Target: DUF86 domain-containing protein from Candidatus Uhrbacteria.

Target sequence: MASKSDDLYIEHILEASDQIIHYVDGLDWQDFIQDRKTHDACIRQIEIIGEAAKRLSNNCTNAVDLPWKEITGTRDFLIHNYAEVDLRSLWTTIQEDIPVLKERLNNFLIGKTYL

Starting nanobody, numbered sequentially along the chain: EVQLVESGGGLVQAGESLRLSCAASGSISNIRAMGWYRQPPGKQREGVAAIFNSGVTVYAESVKGRFAISKANAKNTVYLQMNSLRPEDTAVYYCKVSTEAGDYWGQGTQVTVSS

Computed backbone of the complex, before any changes:
């Protein structure tokens, strides 16, 4: 059974994803690179996503076609030299990966709510 | 024990809008999610939209961009705004409330969309 615990962790992932989208709403690349507060806020949400993903059951991660190993390790890929953020990778994650993550988890949740 | 009352169904022409309401009463603590399901004629019940306590929403692919789920916490009521209705949206629509104690279903309200 994809458990009620899995559902809670998926909700956390979706909420964090929505926060990231909200934080960058209306920003282009030039705006983004200058906005340290937004970088830090997005990285925190990515950490939440990674932590929630680590807690998903194998039944859930086998049922949803996503790169779970990469999702759980995204923060480590974004931060170099102890504290330096790879802004290109962060922006790409936000613009390309977060929407796919949302779509796949949305479809999983709505598809399993039938009786 | 939770009791659900749906309203707002009816007969409309393609392209028109309807708004469904579902009011929850009884032992309504610890609601985790509220949502809408539908059963088209001769088909299995399918998920339409859900809104979680956190505010996270999920939608079936077939209704994204046309339907919007919302809630009024003070009234323990969930709404489904259905725009740009199509004949394929014809179904009995059921409200569902998920709590820690279990899932509860409404009696259903008929929505019929004529071409």
């Amino acid at each position: 059974m994809a458990s009620k615990s899995d559902d809670l962790y998926i909700e956390h992932i979706l909420e964090a994803s929505d926060q990231i989208i909200h934080y960058v709403d209306g920003l282009d690349w030039q705006d983004f690179i200058q906005d340290r507060k937004t970088h830090d806020a997005c990285i925190r949400q990515i950490e939440i996503i990674g932590e929630a993903a680590k807690r998903l059951s194998n039944n859930c991660t086998n049922a949803v076609d996503l790169p779970w190993k990469e999702i759980t390790g995204t923060r480590d890929f974004l931060i170099h030299n102890y504290a330096e953020v790879d802004l290109r990778s962060l922006w790409t994650t936000i613009q390309e990966d977060i929407p796919v993550l949302k779509e796949r988890l949305n479809n999983f949740l709505i598809g399993k709510t039938y009786l | 024990e939770v009791q659900l009352v749906e309203s707002g169904g009816g007969l409309v022409q393609a392209g028109e809008s309807l708004r469904l309401s579902c009011a929850a009463s009884g032992s309504i603590s610890n609601i985790r999610a509220m949502g809408w399901y539908r059963q088209p004629p001769g088909k299995q019940r399918e998920g339409v939209a859900a809104i979680f306590n956190s505010g996270v929403t999920v939608y079936a692919e077939s209704v994204k961009g046309r339907f919007a789920i919302s809630k009024a916490n003070a009234k323990n009521t969930v709404y489904l705004q259905m725009n740009s209705l199509r004949p394929e949206d014809t179904a009995v629509y059921y409200c569902k409330v998920s709590t820690e104690a279990g899932d509860y279903w409404g009696q259903g309200t008929q929505v019929t969309v004529s071409s």

All structures and binding outcomes here came from computation, not measurement.

## Variant 1

Val56Trp replaced a CDR2 valine that rested against the target's Leu14 and Glu15, and Glu100Ala replaced a CDR3 residue that grazed its Lys4. The predicted interaction with the target suffered badly, and both swaps were dropped. The variant could not be placed reliably, perhaps because tryptophan was too bulky for the helix surface.

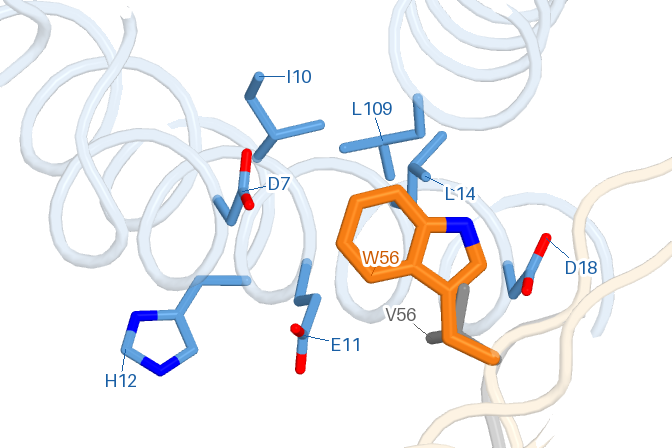
Val56Trp overlaid on the parent's pose near target Glu11, Leu14 and Asp18, with the old side chain gray, the new one orange and target residues blue. Dashes in these pictures mark polar contacts in a single prediction; the text goes by what most predictions agree on, which may be fewer bonds.

## Variant 2

In CDR2, Ser54Ala changed a residue at the edge of the target's Glu11 and Glu15, and Val58Tyr one lying against its Asn106 and Ile110. On this prediction, the pair made binding much weaker than in the parent sequence. No dependable binding mode emerged; the lost serine hydroxyl or the large new ring could have been responsible.

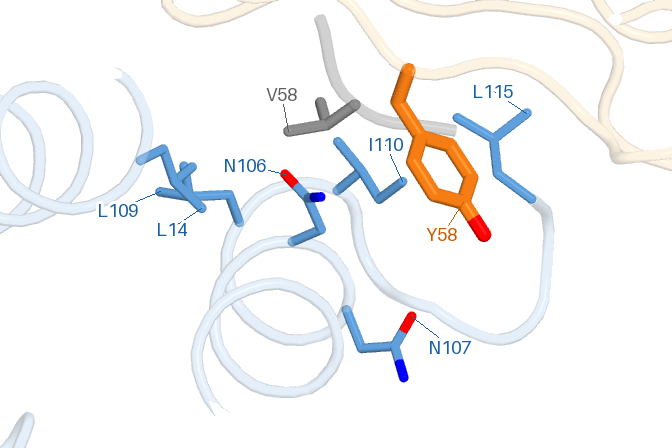
Val58Tyr with target Asn106, Leu109 and Ile110.

## Variant 3

Arg32Lys in CDR1 and Lys96Ser in CDR3 replaced side chains that hydrogen-bonded to the target backbone, at Lys4 and Thr113 respectively. The swaps were expected to leave the complex about as strong, and the parent sequence stayed. Lys32 sat near the like charge of target Lys4, and Ser96 made no lasting contact, so neither original bond seemed essential.

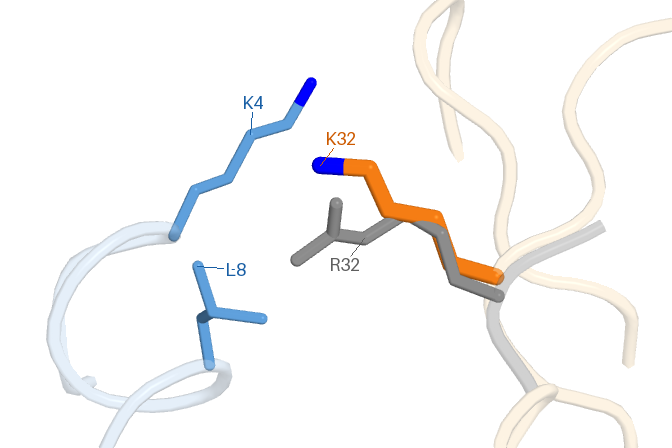
Arg32Lys with target Lys4 and Leu8.

## Variant 4

Tyr59His changed a CDR2 residue whose backbone bonded to the target's Asn106, while Lys96Thr changed the partner of its Thr113. Judged against the parent sequence, the modelled hold was neither firmer nor looser, and neither swap was kept. His59 retained the bond, which needed only its main chain, and Thr96 just brushed target Leu115.

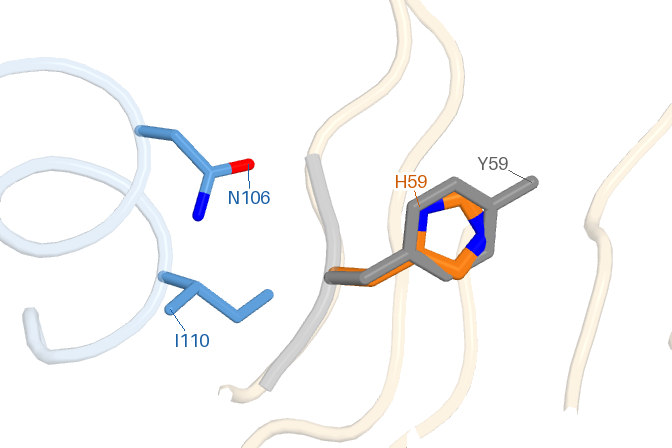
Tyr59His with target Asn106 and Ile110.

## Variant 5

Arg32Lys, at the hydrogen bond to target Lys4, was paired with Ser54Val, beside target Glu11 and Glu15. The predicted effect on affinity was strongly detrimental, and the pair was discarded. The binder's position became uncertain. Since variant 3 had tolerated Lys32, the likelier cause was a branched, nonpolar valine next to the glutamates.

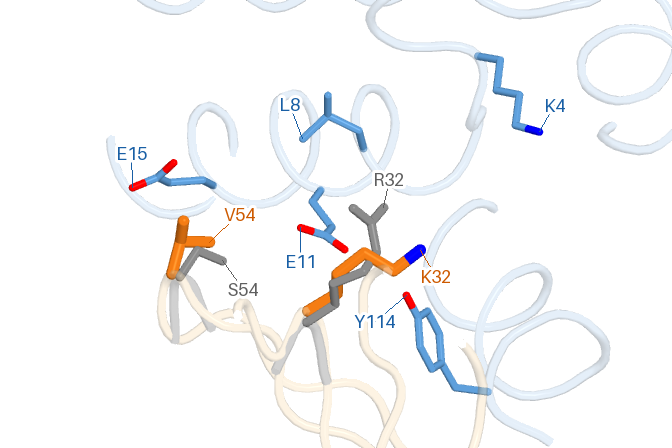
Ser54Val and Arg32Lys with target Lys4, Glu11 and Glu15.

## Variant 6

Val56Thr altered the contact with target Leu14 and Glu15, and Thr99Phe enlarged a CDR3 residue that skimmed target Lys4. The computed interaction suffered greatly, leaving the parent sequence in place. No convincing complex formed. Threonine has nearly valine's shape, so its polarity beside the leucine may have mattered, as may the bulk of Phe99.

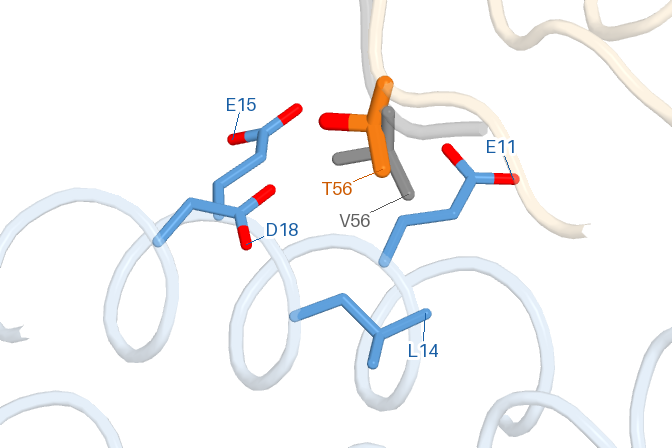
Val56Thr with target Glu11, Leu14 and Glu15.

## Variant 7

Ser54Tyr put a ring near the target's Glu11 and Glu15, and Val58Arg replaced the valine against its Asn106 and Ile110. Binding was predicted to be far weaker, and neither swap survived. The variant had no trustworthy placement, possibly because a long, charged arginine suited that largely nonpolar patch poorly, though Tyr54 was also suspect.

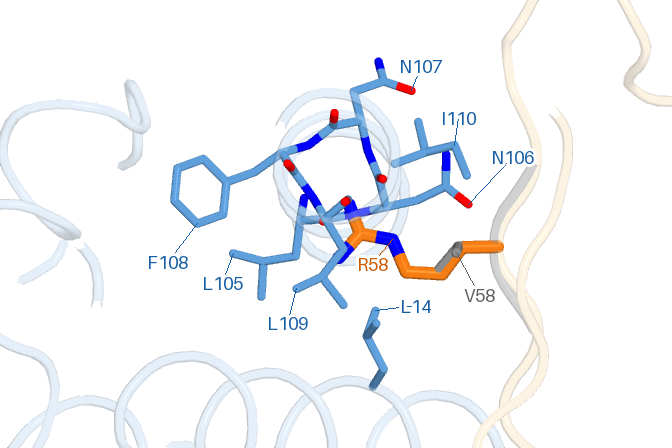
Val58Arg overlaid on the parent's pose, with target Asn106, Leu109 and Ile110.

## Variant 8

Val56Gly removed the side chain touching target Leu14 and Glu15, and Lys96Asn replaced the lysine bonded to target Thr113. The swaps were expected to weaken the complex severely and were dropped. The binding mode was unresolved. Position 96 had accepted other small polar residues, which pointed to the loss of valine's nonpolar contact.

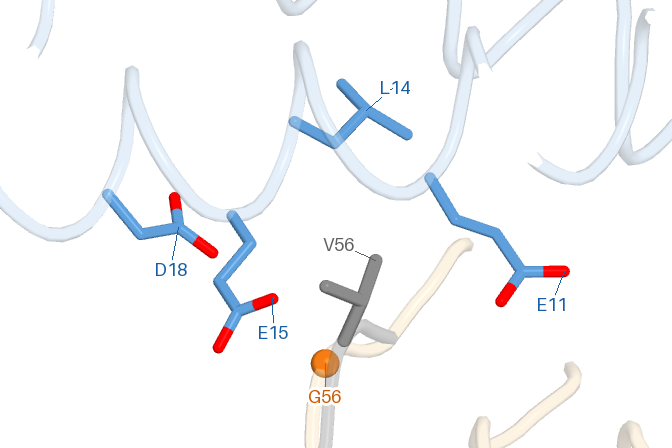
Val56Gly overlaid on the parent's pose, with target Leu14 and Glu15.

## Variant 9

Phe52Val shrank a CDR2 residue pressed against target Glu11 and Leu109, and Tyr59His again changed the backbone partner of target Asn106. The predicted hold was much looser than that of the parent sequence, which was retained. No reliable arrangement was found. His59 had been tolerated in variant 4, so the missing aromatic ring was the probable cause.

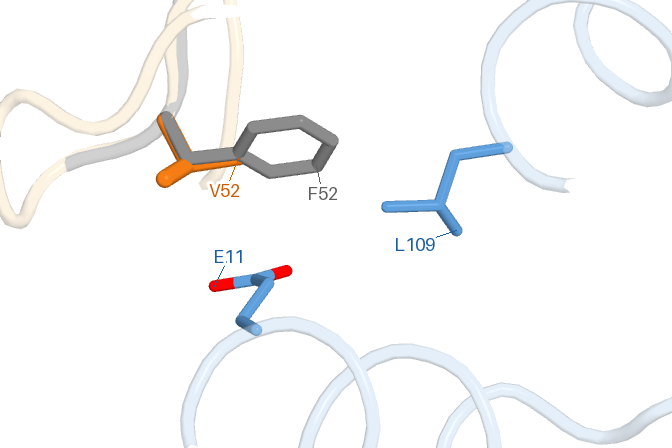
Phe52Val overlaid on the parent's pose, with target Glu11 and Leu109.

## Variant 10

Arg32Met replaced the arginine bonded to target Lys4, and Val58Ile lengthened the side chain against target Asn106 and Ile110. The computed effect on affinity was beneficial, and this variant became the parent sequence.

Met32 lay against Lys4, and the binder's Asp103 gained a salt bridge to that lysine. Ile58 kept valine's contacts and also reached target Leu109. Removing a positive charge near Lys4 and filling the nonpolar patch more fully could each have helped.

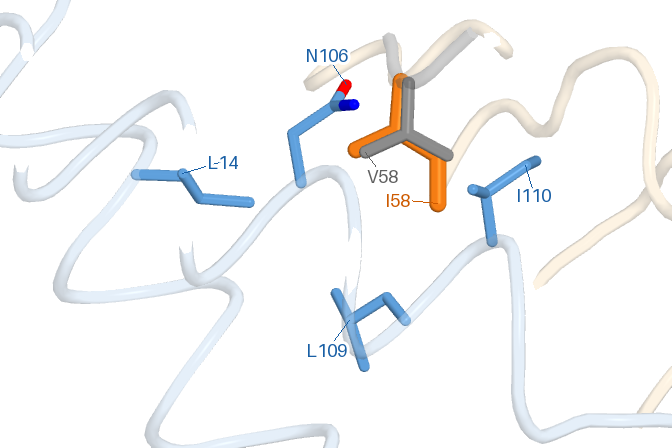
Val58Ile with target Asn106, Leu109 and Ile110.

## Variant 11

Ala33Lys in CDR1 and Gly102Pro in CDR3 changed residues that had no steady contact with the target. The modelled interaction benefited, and both swaps were carried into the new parent sequence.

Lys33 formed a salt bridge with target Asp7, while Pro102 only grazed target Lys4. The binder's Phe52 also reached Asp7, and its Glu100 backbone bonded to Lys4. The charge pair was a plausible source of the gain, although proline may also have steadied the loop.

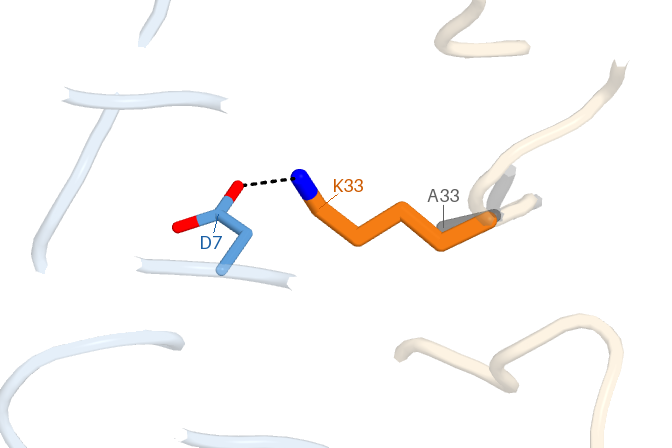
Ala33Lys with target Asp7.

## Variant 12

Ala50Lys in CDR2 and Ala101Pro in CDR3 replaced alanines in slight contact with the target's Ile110 and Lys4, respectively. On this prediction, binding became much weaker, so the parent sequence stood.

Lys50 nevertheless hydrogen-bonded to the target's Leu109 backbone and Thr113, and leaned on Ile110 and Thr113. Pro101 still brushed Lys4, while the binder's Phe52 lost target Asp7. These contacts did not readily explain so large a drop; partly burying a charge or straining CDR3 might have.

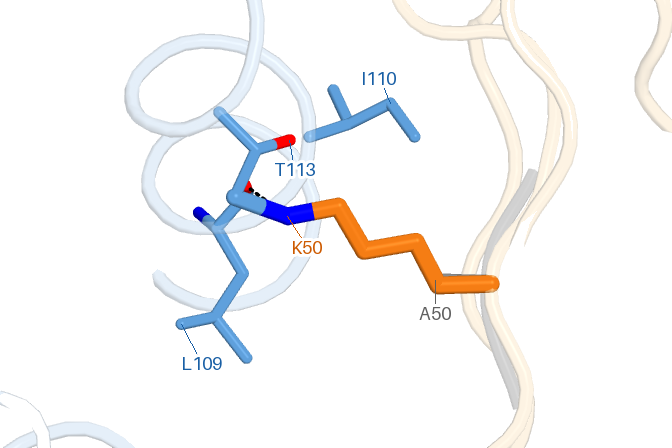
Ala50Lys with target Leu109, Ile110 and Thr113.

## Variant 13

Phe52His changed the ring spanning target Asp7, Glu11 and Leu109, and Asn53Lys changed its CDR2 neighbor, which skimmed Glu11. The pair was expected to weaken the complex greatly and was not kept. The binder found no clear position. As with valine earlier, histidine may have offered too little nonpolar surface, though Lys53 could have contributed.

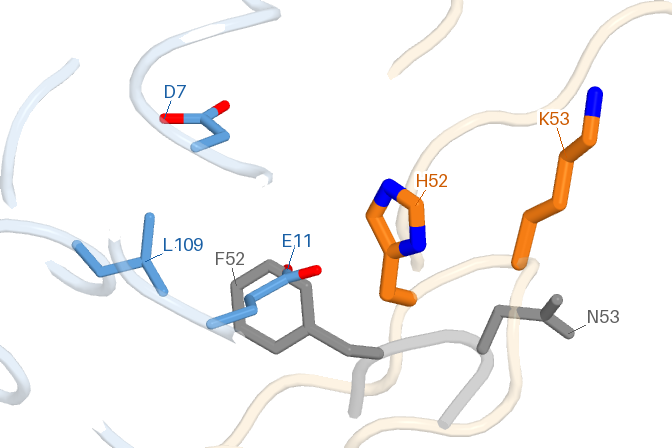
Phe52His and Asn53Lys with target Asp7, Glu11 and Leu109.

## Variant 14

Val56Phe enlarged a residue now touching target Glu11, Leu14 and Glu15, and Ala101Leu enlarged one at the fringe of target Lys4. Against the parent sequence, the predicted hold was looser, and both swaps were dropped.

Phe56 and Leu101 kept those contacts, but the binder's Ser54 lost a backbone hydrogen bond to target Glu11, and its Ile58 lost target Asn106. The ring may have nudged CDR2 out of place.

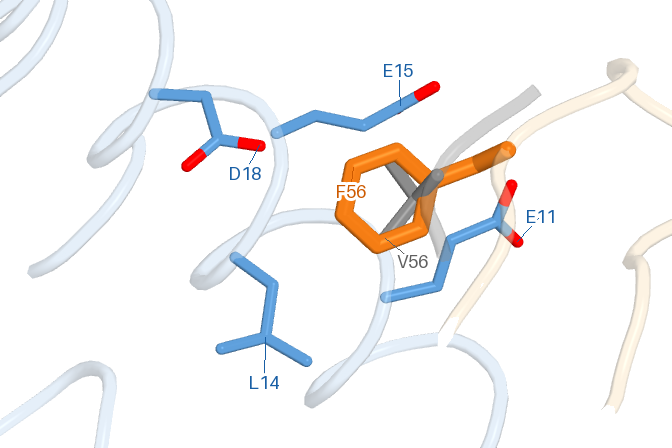
Val56Phe with target Glu11, Leu14 and Glu15.

## Variant 15

Asn53Thr changed a light contact with target Glu11, and Ile58Thr changed the residue covering target Asn106, Leu109 and Ile110. The expected effect on affinity was highly detrimental, so the parent sequence remained.

Thr53 had no stable contact, Thr58 missed Ile110, and the binder's Ser54 lost its backbone bond to Glu11. A smaller, more polar residue at 58 probably covered the patch less well.

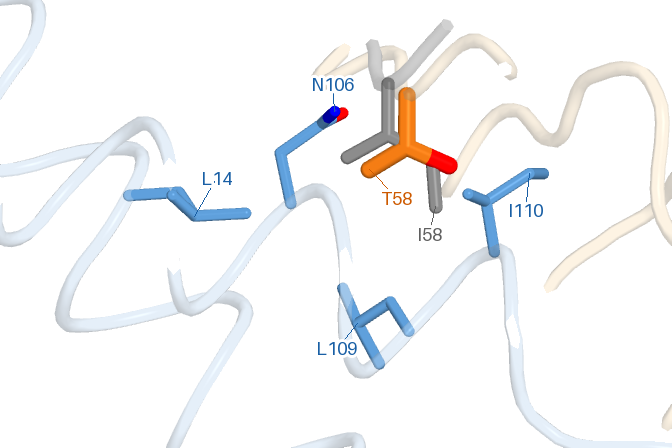
Ile58Thr with target Asn106, Leu109 and Ile110.

## Variant 16

Ser54Lys replaced a serine that now nestled against target Glu11, hydrogen-bonding through both backbone and side chain. Ile58Leu reshaped the residue on target Asn106, Leu109 and Ile110. The predicted interaction suffered heavily, and neither swap was adopted.

Despite its opposite charge, Lys54 only brushed target Glu11 and Glu15. Leu58 lost Ile110, and the binder's framework Tyr37 lost target Thr113. Shape seemed to count for more than charge or hydrophobicity alone.

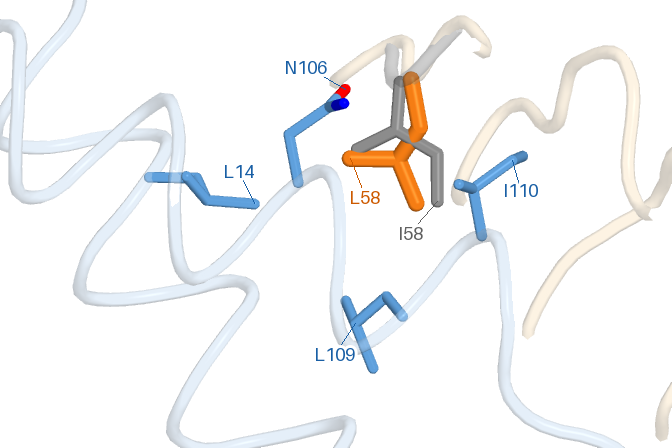
Ile58Leu with target Asn106, Leu109 and Ile110.

## Variant 17

Phe52Glu replaced the ring on target Asp7, Glu11 and Leu109, and Thr99Leu changed a residue whose backbone now bonded to target Lys4. Binding was computed to be far weaker, and the parent sequence was kept. No credible complex resulted. Glutamate gave up the ring and probably repelled the acidic residues, although Leu99 was not tested separately.

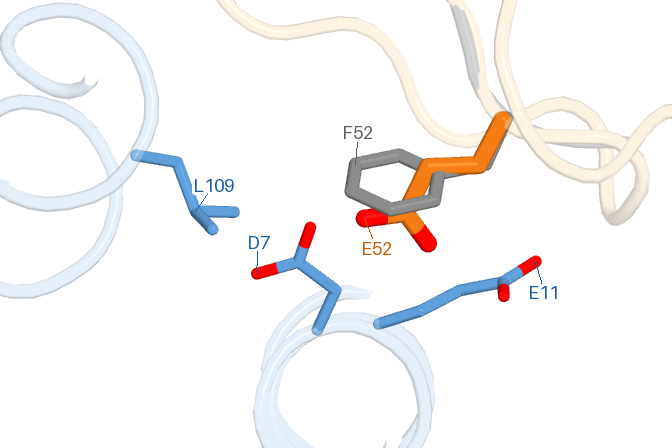
Phe52Glu overlaid on the parent's pose, with target Asp7, Glu11 and Leu109.

## Variant 18

Ser54Phe removed the hydroxyl bonded to target Glu11, and Ile58Gln put an amide against target Asn106, Leu109 and Ile110. The swaps were expected to weaken the complex sharply and were discarded. The variant could not be positioned with confidence, plausibly because both sites lost a compact, well-matched side chain.

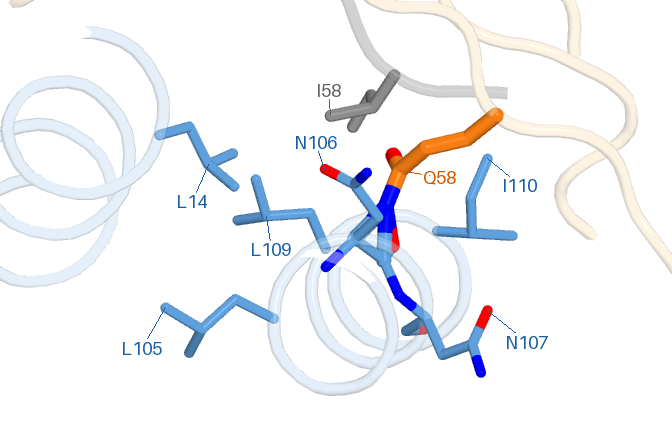
Ile58Gln with target Asn106, Leu109 and Ile110.

## Final design and target preferences

The best design was variant 11, carrying Arg32Met, Ala33Lys, Val58Ile and Gly102Pro. Its predicted binding was far better than the starting nanobody's, with moderate confidence in the interface.

Final sequence: EVQLVESGGGLVQAGESLRLSCAASGSISNIMKMGWYRQPPGKQREGVAAIFNSGVTIYAESVKGRFAISKANAKNTVYLQMNSLRPEDTAVYYCKVSTEAPDYWGQGTQVTVSS

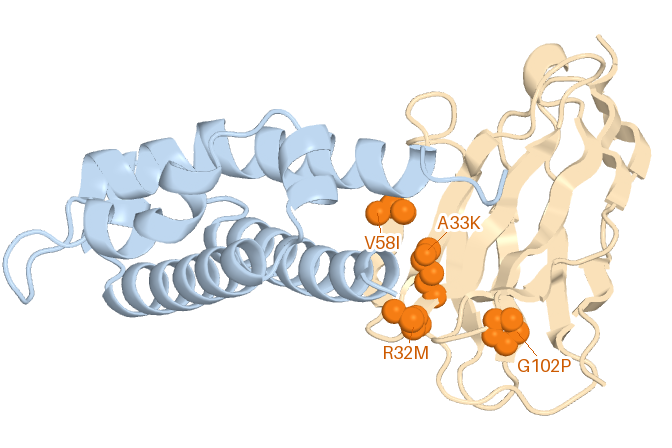
The final complex, with the target pale blue, the binder pale orange and side chains that differ from the start as orange spheres.

The predictions favored a closely fitted CDR2 across the target's helices: an aromatic Phe52 over Asp7, Glu11 and Leu109; a small, hydrogen-bonding Ser54 at Glu11; a compact, nonpolar Val56 on Leu14; and a beta-branched Ile58 on Asn106, Leu109 and Ile110. The binder's Tyr37 and Trp105 added framework contacts with the target's Thr113 and Tyr114, while its positions 59 and 96 tolerated some change.

They also favored complementary charges nearby, with binder Lys33 facing target Asp7, and neutral Met32, acidic Asp103 and the CDR3 backbone surrounding target Lys4. Because swaps came in pairs, individual contributions remained inferences. On that basis, the changes to avoid were replacing the ring at 52 or the serine at 54, putting bulky, polar or glycine residues at 56, straying from valine or isoleucine at 58, and possibly adding lysine at 50.